# Antibody variants against an HTH LytTR-type domain-containing protein

The target was an HTH LytTR-type domain-containing protein from Bacilli.

Target sequence: MKLNIIWNKQKEKDCIDIISHPINQKLVTSWQNQWQQTTTLQAIQPTNQRTLLVALTEIEAIETMGHMSKIRLLSGNDLWLQKKLKELTYLESSGFYRINNSTILNIQQISAFSAGQHARLEVFTKNHQRYIVSRHYAKQIKEHLQ

Starting antibody Fv, numbered sequentially along each chain: VH: QVQLQESGPGLVKPSETLSLTCTVSGFSISKYFVHWVRQAPGKGLEWLGVIFYDSFTEYNTPFTSRLTISVDTSKNQFSLKLSSVTAADTAVYYCARNQDYVIDHWGQGTLVTVSS VL: EIVLTQSPDFQSVTPKEKVTITCRASQSVSDYLHWYQQKPDQSPKLLIKHASESVSGIPSRFSGSGSGTDFTLTINSLEAEDAATYYCQQNYSSTVTFGQGTKLEIK

A model of the two together, with the target as the first chain:
Amino acid sequence: MKLNIIWNKQKEKDCIDIISHPINQKLVTSWQNQWQQTTTLQAIQPTNQRTLLVALTEIEAIETMGHMSKIRLLSGNDLWLQKKLKELTYLESSGFYRINNSTILNIQQISAFSAGQHARLEVFTKNHQRYIVSRHYAKQIKEHLQ
Amino acid sequence: QVQLQESGPGLVKPSETLSLTCTVSGFSISKYFVHWVRQAPGKGLEWLGVIFYDSFTEYNTPFTSRLTISVDTSKNQFSLKLSSVTAADTAVYYCARNQDYVIDHWGQGTLVTVSS
Amino acid sequence: EIVLTQSPDFQSVTPKEKVTITCRASQSVSDYLHWYQQKPDQSPKLLIKHASESVSGIPSRFSGSGSGTDFTLTINSLEAEDAATYYCQQNYSSTVTFGQGTKLEIK
Repeated sequence: MKLNIIWNKQKEKDCIDIISHPINQKLVTSWQNQWQQTTTLQAIQPTNQRTLLVALTEIEAIETMGHMSKIRLLSGNDLWLQKKLKELTYLESSGFYRINNSTILNIQQISAFSAGQHARLEVFTKNHQRYIVSRHYAKQIKEHLQ
Repeated sequence: QVQLQESGPGLVKPSETLSLTCTVSGFSISKYFVHWVRQAPGKGLEWLGVIFYDSFTEYNTPFTSRLTISVDTSKNQFSLKLSSVTAADTAVYYCARNQDYVIDHWGQGTLVTVSS
Repeated sequence: EIVLTQSPDFQSVTPKEKVTITCRASQSVSDYLHWYQQKPDQSPKLLIKHASESVSGIPSRFSGSGSGTDFTLTINSLEAEDAATYYCQQNYSSTVTFGQGTKLEIK
């Protein structure tokens, strides 16, 4: 299987077209299914125990909690995620980046940023939340914002 | 048969930490959601927070800086600690079990009075 | 925060009459609305779950209806032992809230 990639500046920035011979439909459909499986997370509603399928677009941040994680939604609600932050590095392709030892942030939700003390970065989200990017991560995050 | 029983000091001085335990029987606490709820004398019910498995916790917004809910599975016990108490924290404190997406069993409650 | 507002705050009722208590949510809670009864000096007791589902051991005179934002608890032929305070409670969001309560007394 040969993969040719064509960059076209006229394409919408949030669109990727795959153009192939119809004989490859099964293969391309399998890629689409894999991509869709990474567009939601299964999380637990704390107050009623139901498992929810949560779209990544609804998530502002994922934070450590005990041995696992919690999801902070744009709505301000929290959900429980039975995964550790290190199990979520695959979400970088969807704009979720580690910003310190306890937090993964959806950088698509950042609305403003400024230099913080000691080579840290201060970021503000569209939902008016403030996060501190530690020195270790600050350069990487700043590059994604530019 | 499901039972929850709150216990702790009935009197706590202002600025100190209120500490309660909830002893449960008839179910494994590692498999159930447990809530803490309080009721000031003559007032309505106020949710404090919930805990599940491996210390997943969620607290009501006014209490996030003062409240800690924890579990000791070896003792079949839940604990509540509320720091920096005032007279406004005088209440009957309940622990309650969640099953089938709803709180289905309540403890009998314990009155805690905050007074100098 | 989802605010639950009950009506009325207080009601004095003759036995065998029908009683209706309402609960209005500040935003939709779907059917994640539950009703509790609290008799004097007792802990709350679950009456109705998920807006309208019956609970084992609760008399059939208790029923619930509604969805979204408007909910009703109905007591069909009130009995003397039903003198209590009734609370609605939502667990749709990541925080639990209760209504302010409705106190029923018997005439």

All structures and outcomes here were computed from models of the binding interface, not measured.

## 1. Heavy V50A

Heavy V50A was predicted to impair binding. In the starting design, heavy Val50 in CDR-H2 rested against target Pro46 and Trp80. The alanine variant could not be placed reliably, but a lone methyl group was probably too short to cover those two rings.

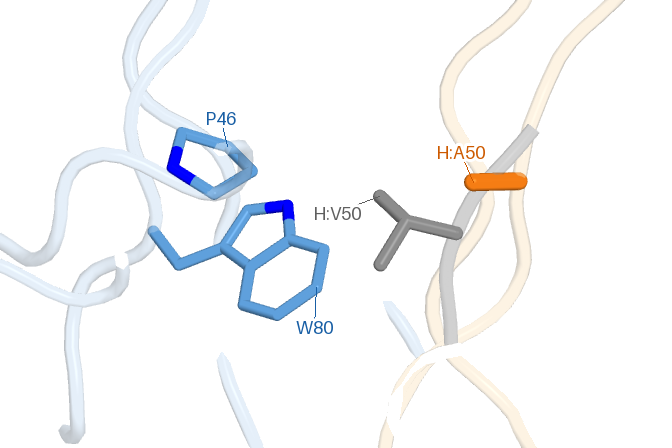
Heavy V50A, with the old side chain in gray, the new one in orange, and target Pro46 and Trp80 in blue. The close-ups each come from a single predicted structure, whose polar contacts are dashed; the description keeps to bonds found in a majority of the models.

## 2. Light S94G

Predicted affinity fell with light S94G. This CDR-L3 serine had touched target Asn77 and Asp78, hydrogen bonding through its backbone to the former and through its hydroxyl to the latter's backbone. The candidate's pose was uncertain, though losing the hydroxyl and loosening the loop could both have contributed.

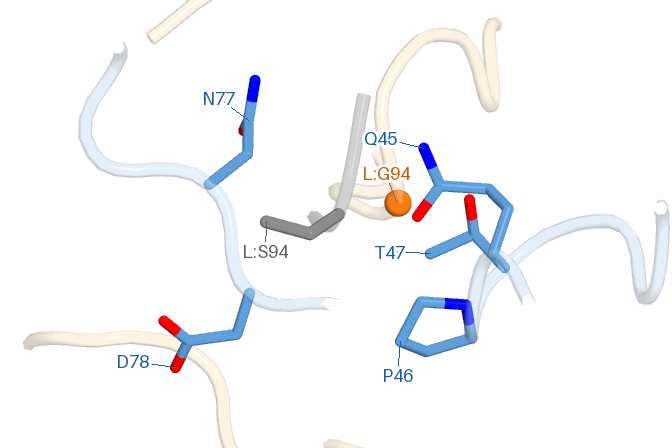
Light S94G laid onto the earlier pose, near target Pro46, Asn77 and Asp78.

## 3. Light Y32K

Light Y32K made a poorer predicted binder than the start. Light Tyr32 in CDR-L1 had lain against target Asn48 and Arg50, with a hydrogen bond to the arginine. No dependable pose emerged for lysine, whose positive charge may have been unwelcome beside target Arg50.

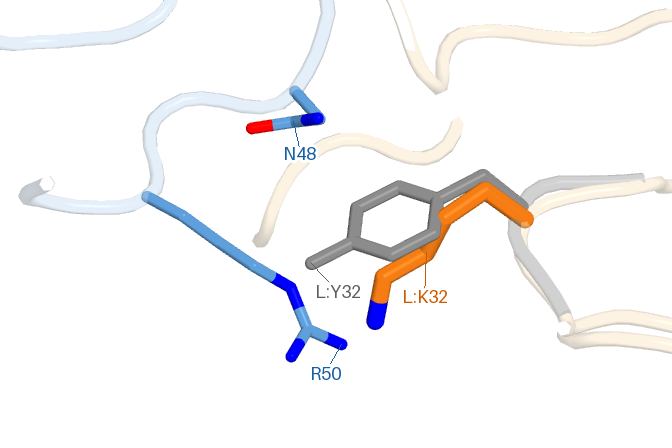
Light Y32K overlaid on the earlier pose, with target Asn48 and Arg50.

## 4. Heavy F33A

Heavy F33A was expected to reduce affinity. The CDR-H1 phenylalanine had spanned target Ile44, Pro46, Gln49 and Trp80, a largely nonpolar patch suited to a broad ring. Alanine likely left much of it uncovered, although this model was too uncertain to tell. The starting design remained the running best.

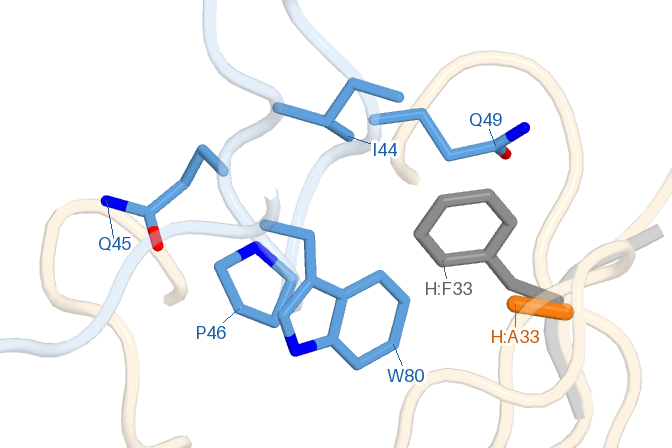
Heavy F33A placed on the earlier pose, among target Ile44, Pro46, Gln49 and Trp80.

## 5. Heavy N98L

Predicted affinity rose with heavy N98L. The CDR-H3 asparagine had hydrogen bonded to target Gln49, whereas leucine packed against target Asn48. Elsewhere, heavy Glu58 gained contact with target Trp80. An interface hydrogen bond must repay the cost of stripping water from both partners, so nonpolar packing may have been the better trade. This candidate became the running best.

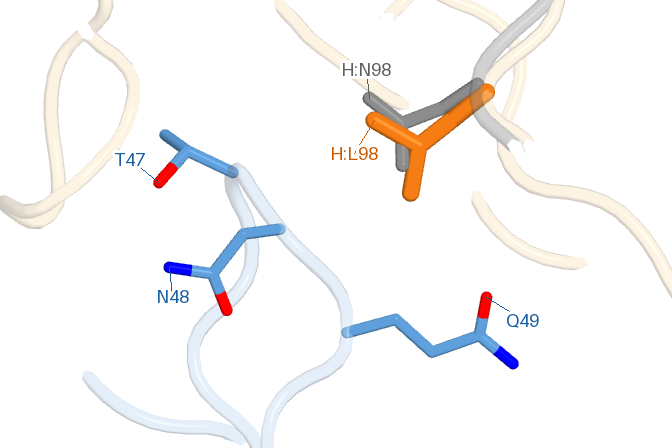
Heavy N98L beside target Thr47, Asn48 and Gln49.

## 6. Heavy H35Y

Heavy H35Y was predicted to impair binding severely. The histidine in CDR-H1 had sat against target Thr47, and with tyrosine the antibody had no convincing placement. The larger ring may have been hard to accommodate there.

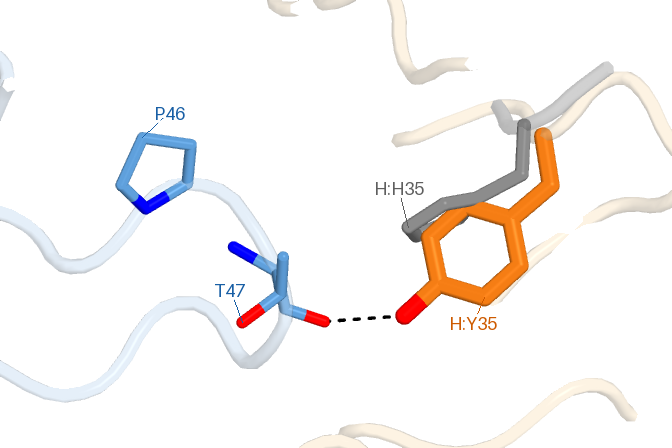
Heavy H35Y next to target Pro46 and Thr47.

## 7. Heavy F33S, I51T and Y101H, with light S93L

Combining heavy F33S, I51T and Y101H with light S93L gave a far poorer predicted binder. In the running best, heavy Phe33 covered the patch around target Pro46, while heavy Ile51 only grazed target Trp80. Heavy Tyr101 lay along target Asn48, Gln49 and Arg50, and the backbone of light Ser93 hydrogen bonded to target Thr47.

The new contacts could not be established. Shrinking two aromatic side chains was a plausible cause, but no single mutation could be blamed, and none was kept.

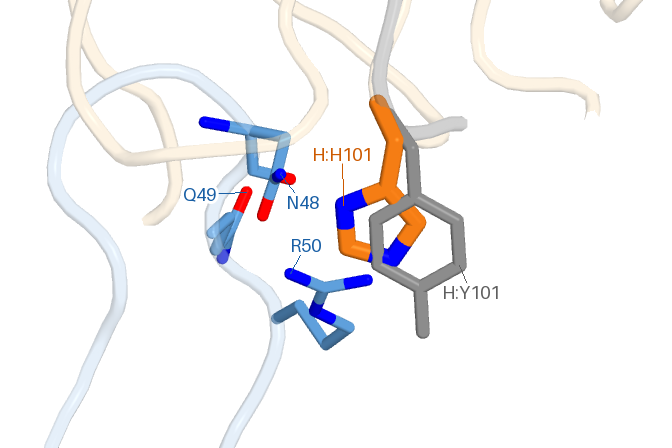
Heavy Y101H superimposed on the earlier pose, with target Asn48, Gln49 and Arg50.

## 8. Light Y32Q

Light Y32Q was expected to enhance affinity. In the running best, the tyrosine touched target Asn48 and Arg50 without its earlier hydrogen bond. Glutamine hydrogen bonded to both and still leaned on the arginine. Nearby, light Asn91 gained packing against target Asn48 but lost a hydrogen bond to the backbone of target Thr47.

Unlike lysine, a neutral amide can both donate and accept hydrogen bonds, which may explain their opposite outcomes. The mutation joined heavy N98L in the running best.

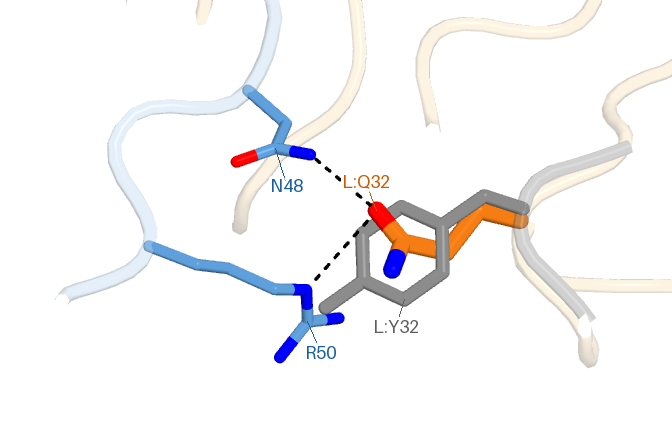
Light Y32Q facing target Asn48 and Arg50.

## 9. Heavy H35Y

When heavy H35Y was tried on the updated running best, predicted affinity fell sharply. Tyrosine kept histidine's contact with target Thr47 and added a hydrogen bond to its backbone. Heavy Phe56 also reached target His67, and heavy Glu58 hydrogen bonded to target Trp80.

However, heavy Phe33, Val50 and Phe56 lost their respective contacts with target Ile44, Trp80 and Gln82. The bulkier ring seemed to disturb more packing than the new bonds could repay, and histidine stayed.

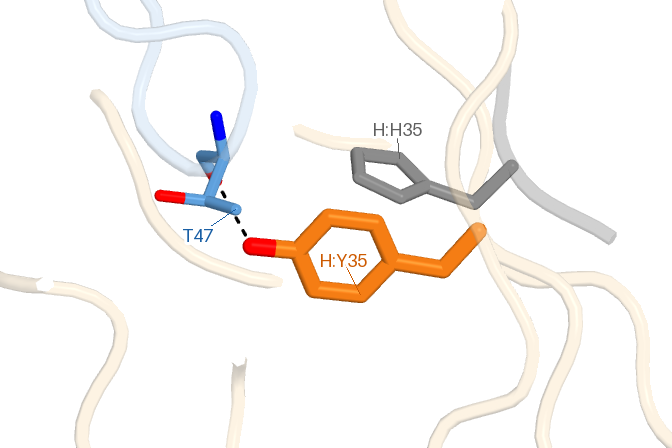
Heavy H35Y with target Thr47.

## 10. Heavy E58Q

Heavy E58Q left predicted affinity essentially unchanged. The CDR-H2 glutamate had packed against target Pro46 and Trp80, with its negative charge close to that of target Asp78. Glutamine preserved the packing and removed the like-charge pairing, which apparently mattered little by itself. The mutation was not adopted.

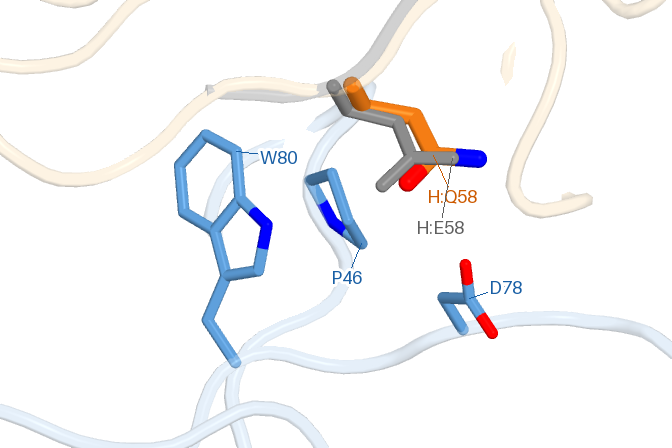
Heavy E58Q among target Pro46, Asp78 and Trp80.

## 11. Heavy E58Q, with light Q32Y, N91D and V96A

Together, heavy E58Q and light Q32Y, N91D and V96A were predicted to improve binding. Heavy Gln58 now touched and hydrogen bonded to target Asp78. The restored light Tyr32 packed against target Asn48 and Arg50 without glutamine's hydrogen bonds. Light Asp91 retained asparagine's packing and backbone bonds with target Thr47 and Asn48, while light Ala96 barely reached target Thr47, where valine had packed.

Elsewhere, heavy Leu98 gained contact with target Gln49, and light Ser94 added a backbone hydrogen bond to target Gln45 and contact with target Pro46. The interface may have resettled as a whole, so credit could not be assigned individually. All four mutations were carried forward.

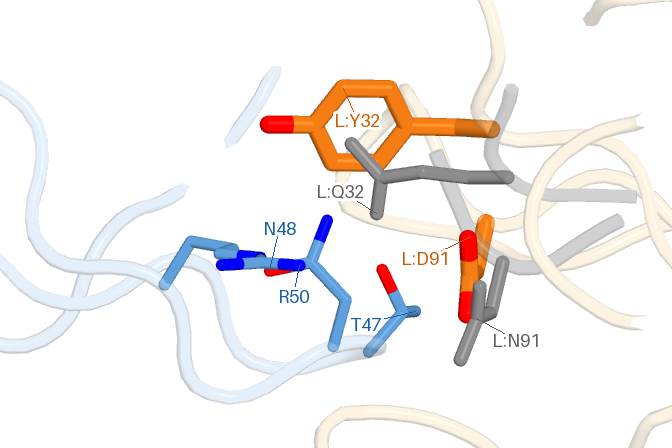
Light N91D and Q32Y alongside target Thr47, Asn48 and Arg50.

## 12. Heavy S55V

Heavy S55V made no appreciable difference to predicted binding. The CDR-H2 serine had only brushed target Met65, Gly66 and His67, whereas valine packed against them. Extra contact with this stretch appeared to be worth little, and serine was retained.

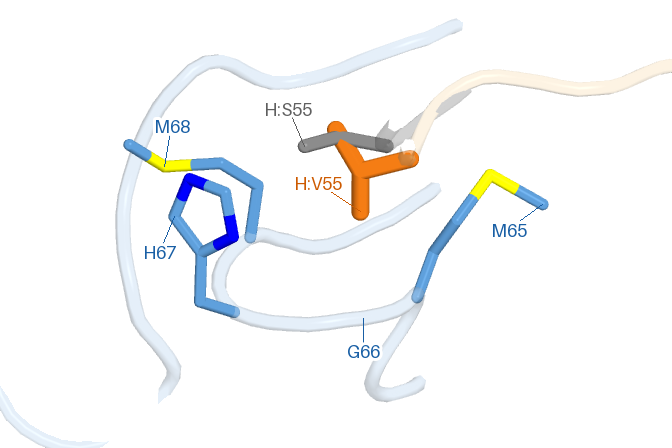
Heavy S55V near target Met65, Gly66, His67 and Met68.

## 13. Light D91V

Light D91V was expected to reduce affinity greatly. Valine made the same backbone hydrogen bonds and packing with target Thr47 and Asn48 as aspartate, so the contacts did not explain the result. A branched, nonpolar side chain may have suited this polar spot less than asparagine or aspartate. The running best stood.

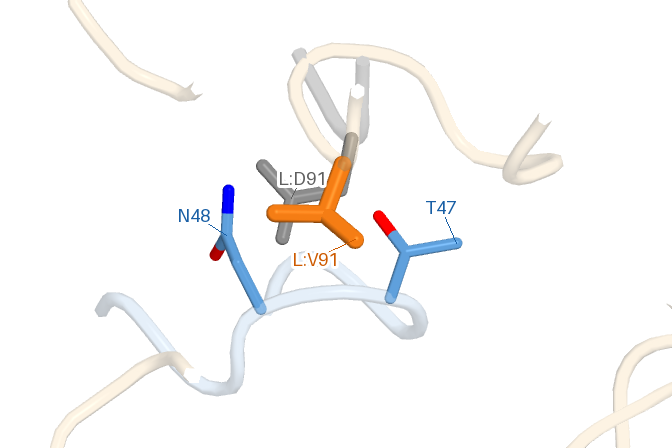
Light D91V against target Thr47 and Asn48.

## 14. Heavy F56A

Heavy F56A produced a better predicted binder. The CDR-H2 phenylalanine had contacted target Met65, Met68, Trp80, Leu81 and Gln82, of which alanine kept only Met65 and Trp80. Meanwhile, the backbone of heavy Thr57 and the side chain of heavy Gln58 gained hydrogen bonds to target Lys70. Removing the ring may have let the loop settle toward that lysine. The mutation was kept.

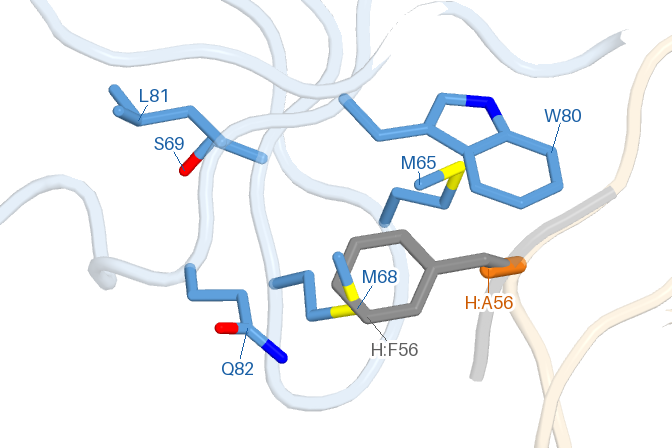
Heavy F56A with target Met65, Met68, Trp80, Leu81 and Gln82.

## What the predictions favored

Candidate 14 was the best overall and a far better predicted binder than the start, with a confidently modelled interface. It carried heavy F56A, E58Q and N98L, plus light N91D and V96A.

Final sequence: VH: QVQLQESGPGLVKPSETLSLTCTVSGFSISKYFVHWVRQAPGKGLEWLGVIFYDSATQYNTPFTSRLTISVDTSKNQFSLKLSSVTAADTAVYYCARLQDYVIDHWGQGTLVTVSS VL: EIVLTQSPDFQSVTPKEKVTITCRASQSVSDYLHWYQQKPDQSPKLLIKHASESVSGIPSRFSGSGSGTDFTLTINSLEAEDAATYYCQQDYSSTATFGQGTKLEIK

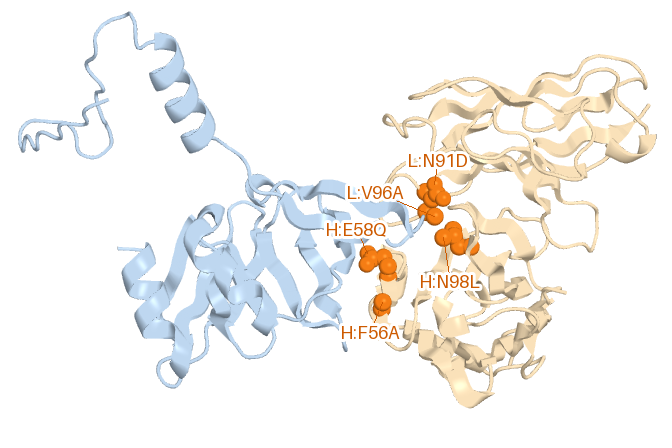
The final complex, with the target in pale blue, the antibody in pale orange and side chains that differ from the start as orange spheres.

The predictions favored nonpolar cover over target Pro46 and Trp80, from an aromatic ring at heavy 33 and valine at heavy 50. Along target Gln45 to Arg50, the interface relied on CDR-L3 backbone hydrogen bonds, with packing from heavy Leu98 and Tyr101. The preferred light-chain residues were polar: aspartate or asparagine at 91, serine at 94, and a neutral side chain at 32, where glutamine beat tyrosine as a single change although the best design had tyrosine. A small residue at heavy 56 was also favored, with heavy Gln58 bonding to target Lys70 and Asp78.

The models argued against trimming heavy Phe33, heavy Val50 or light Ser94, enlarging heavy His35 to tyrosine, putting valine at light 91, or placing lysine beside target Arg50.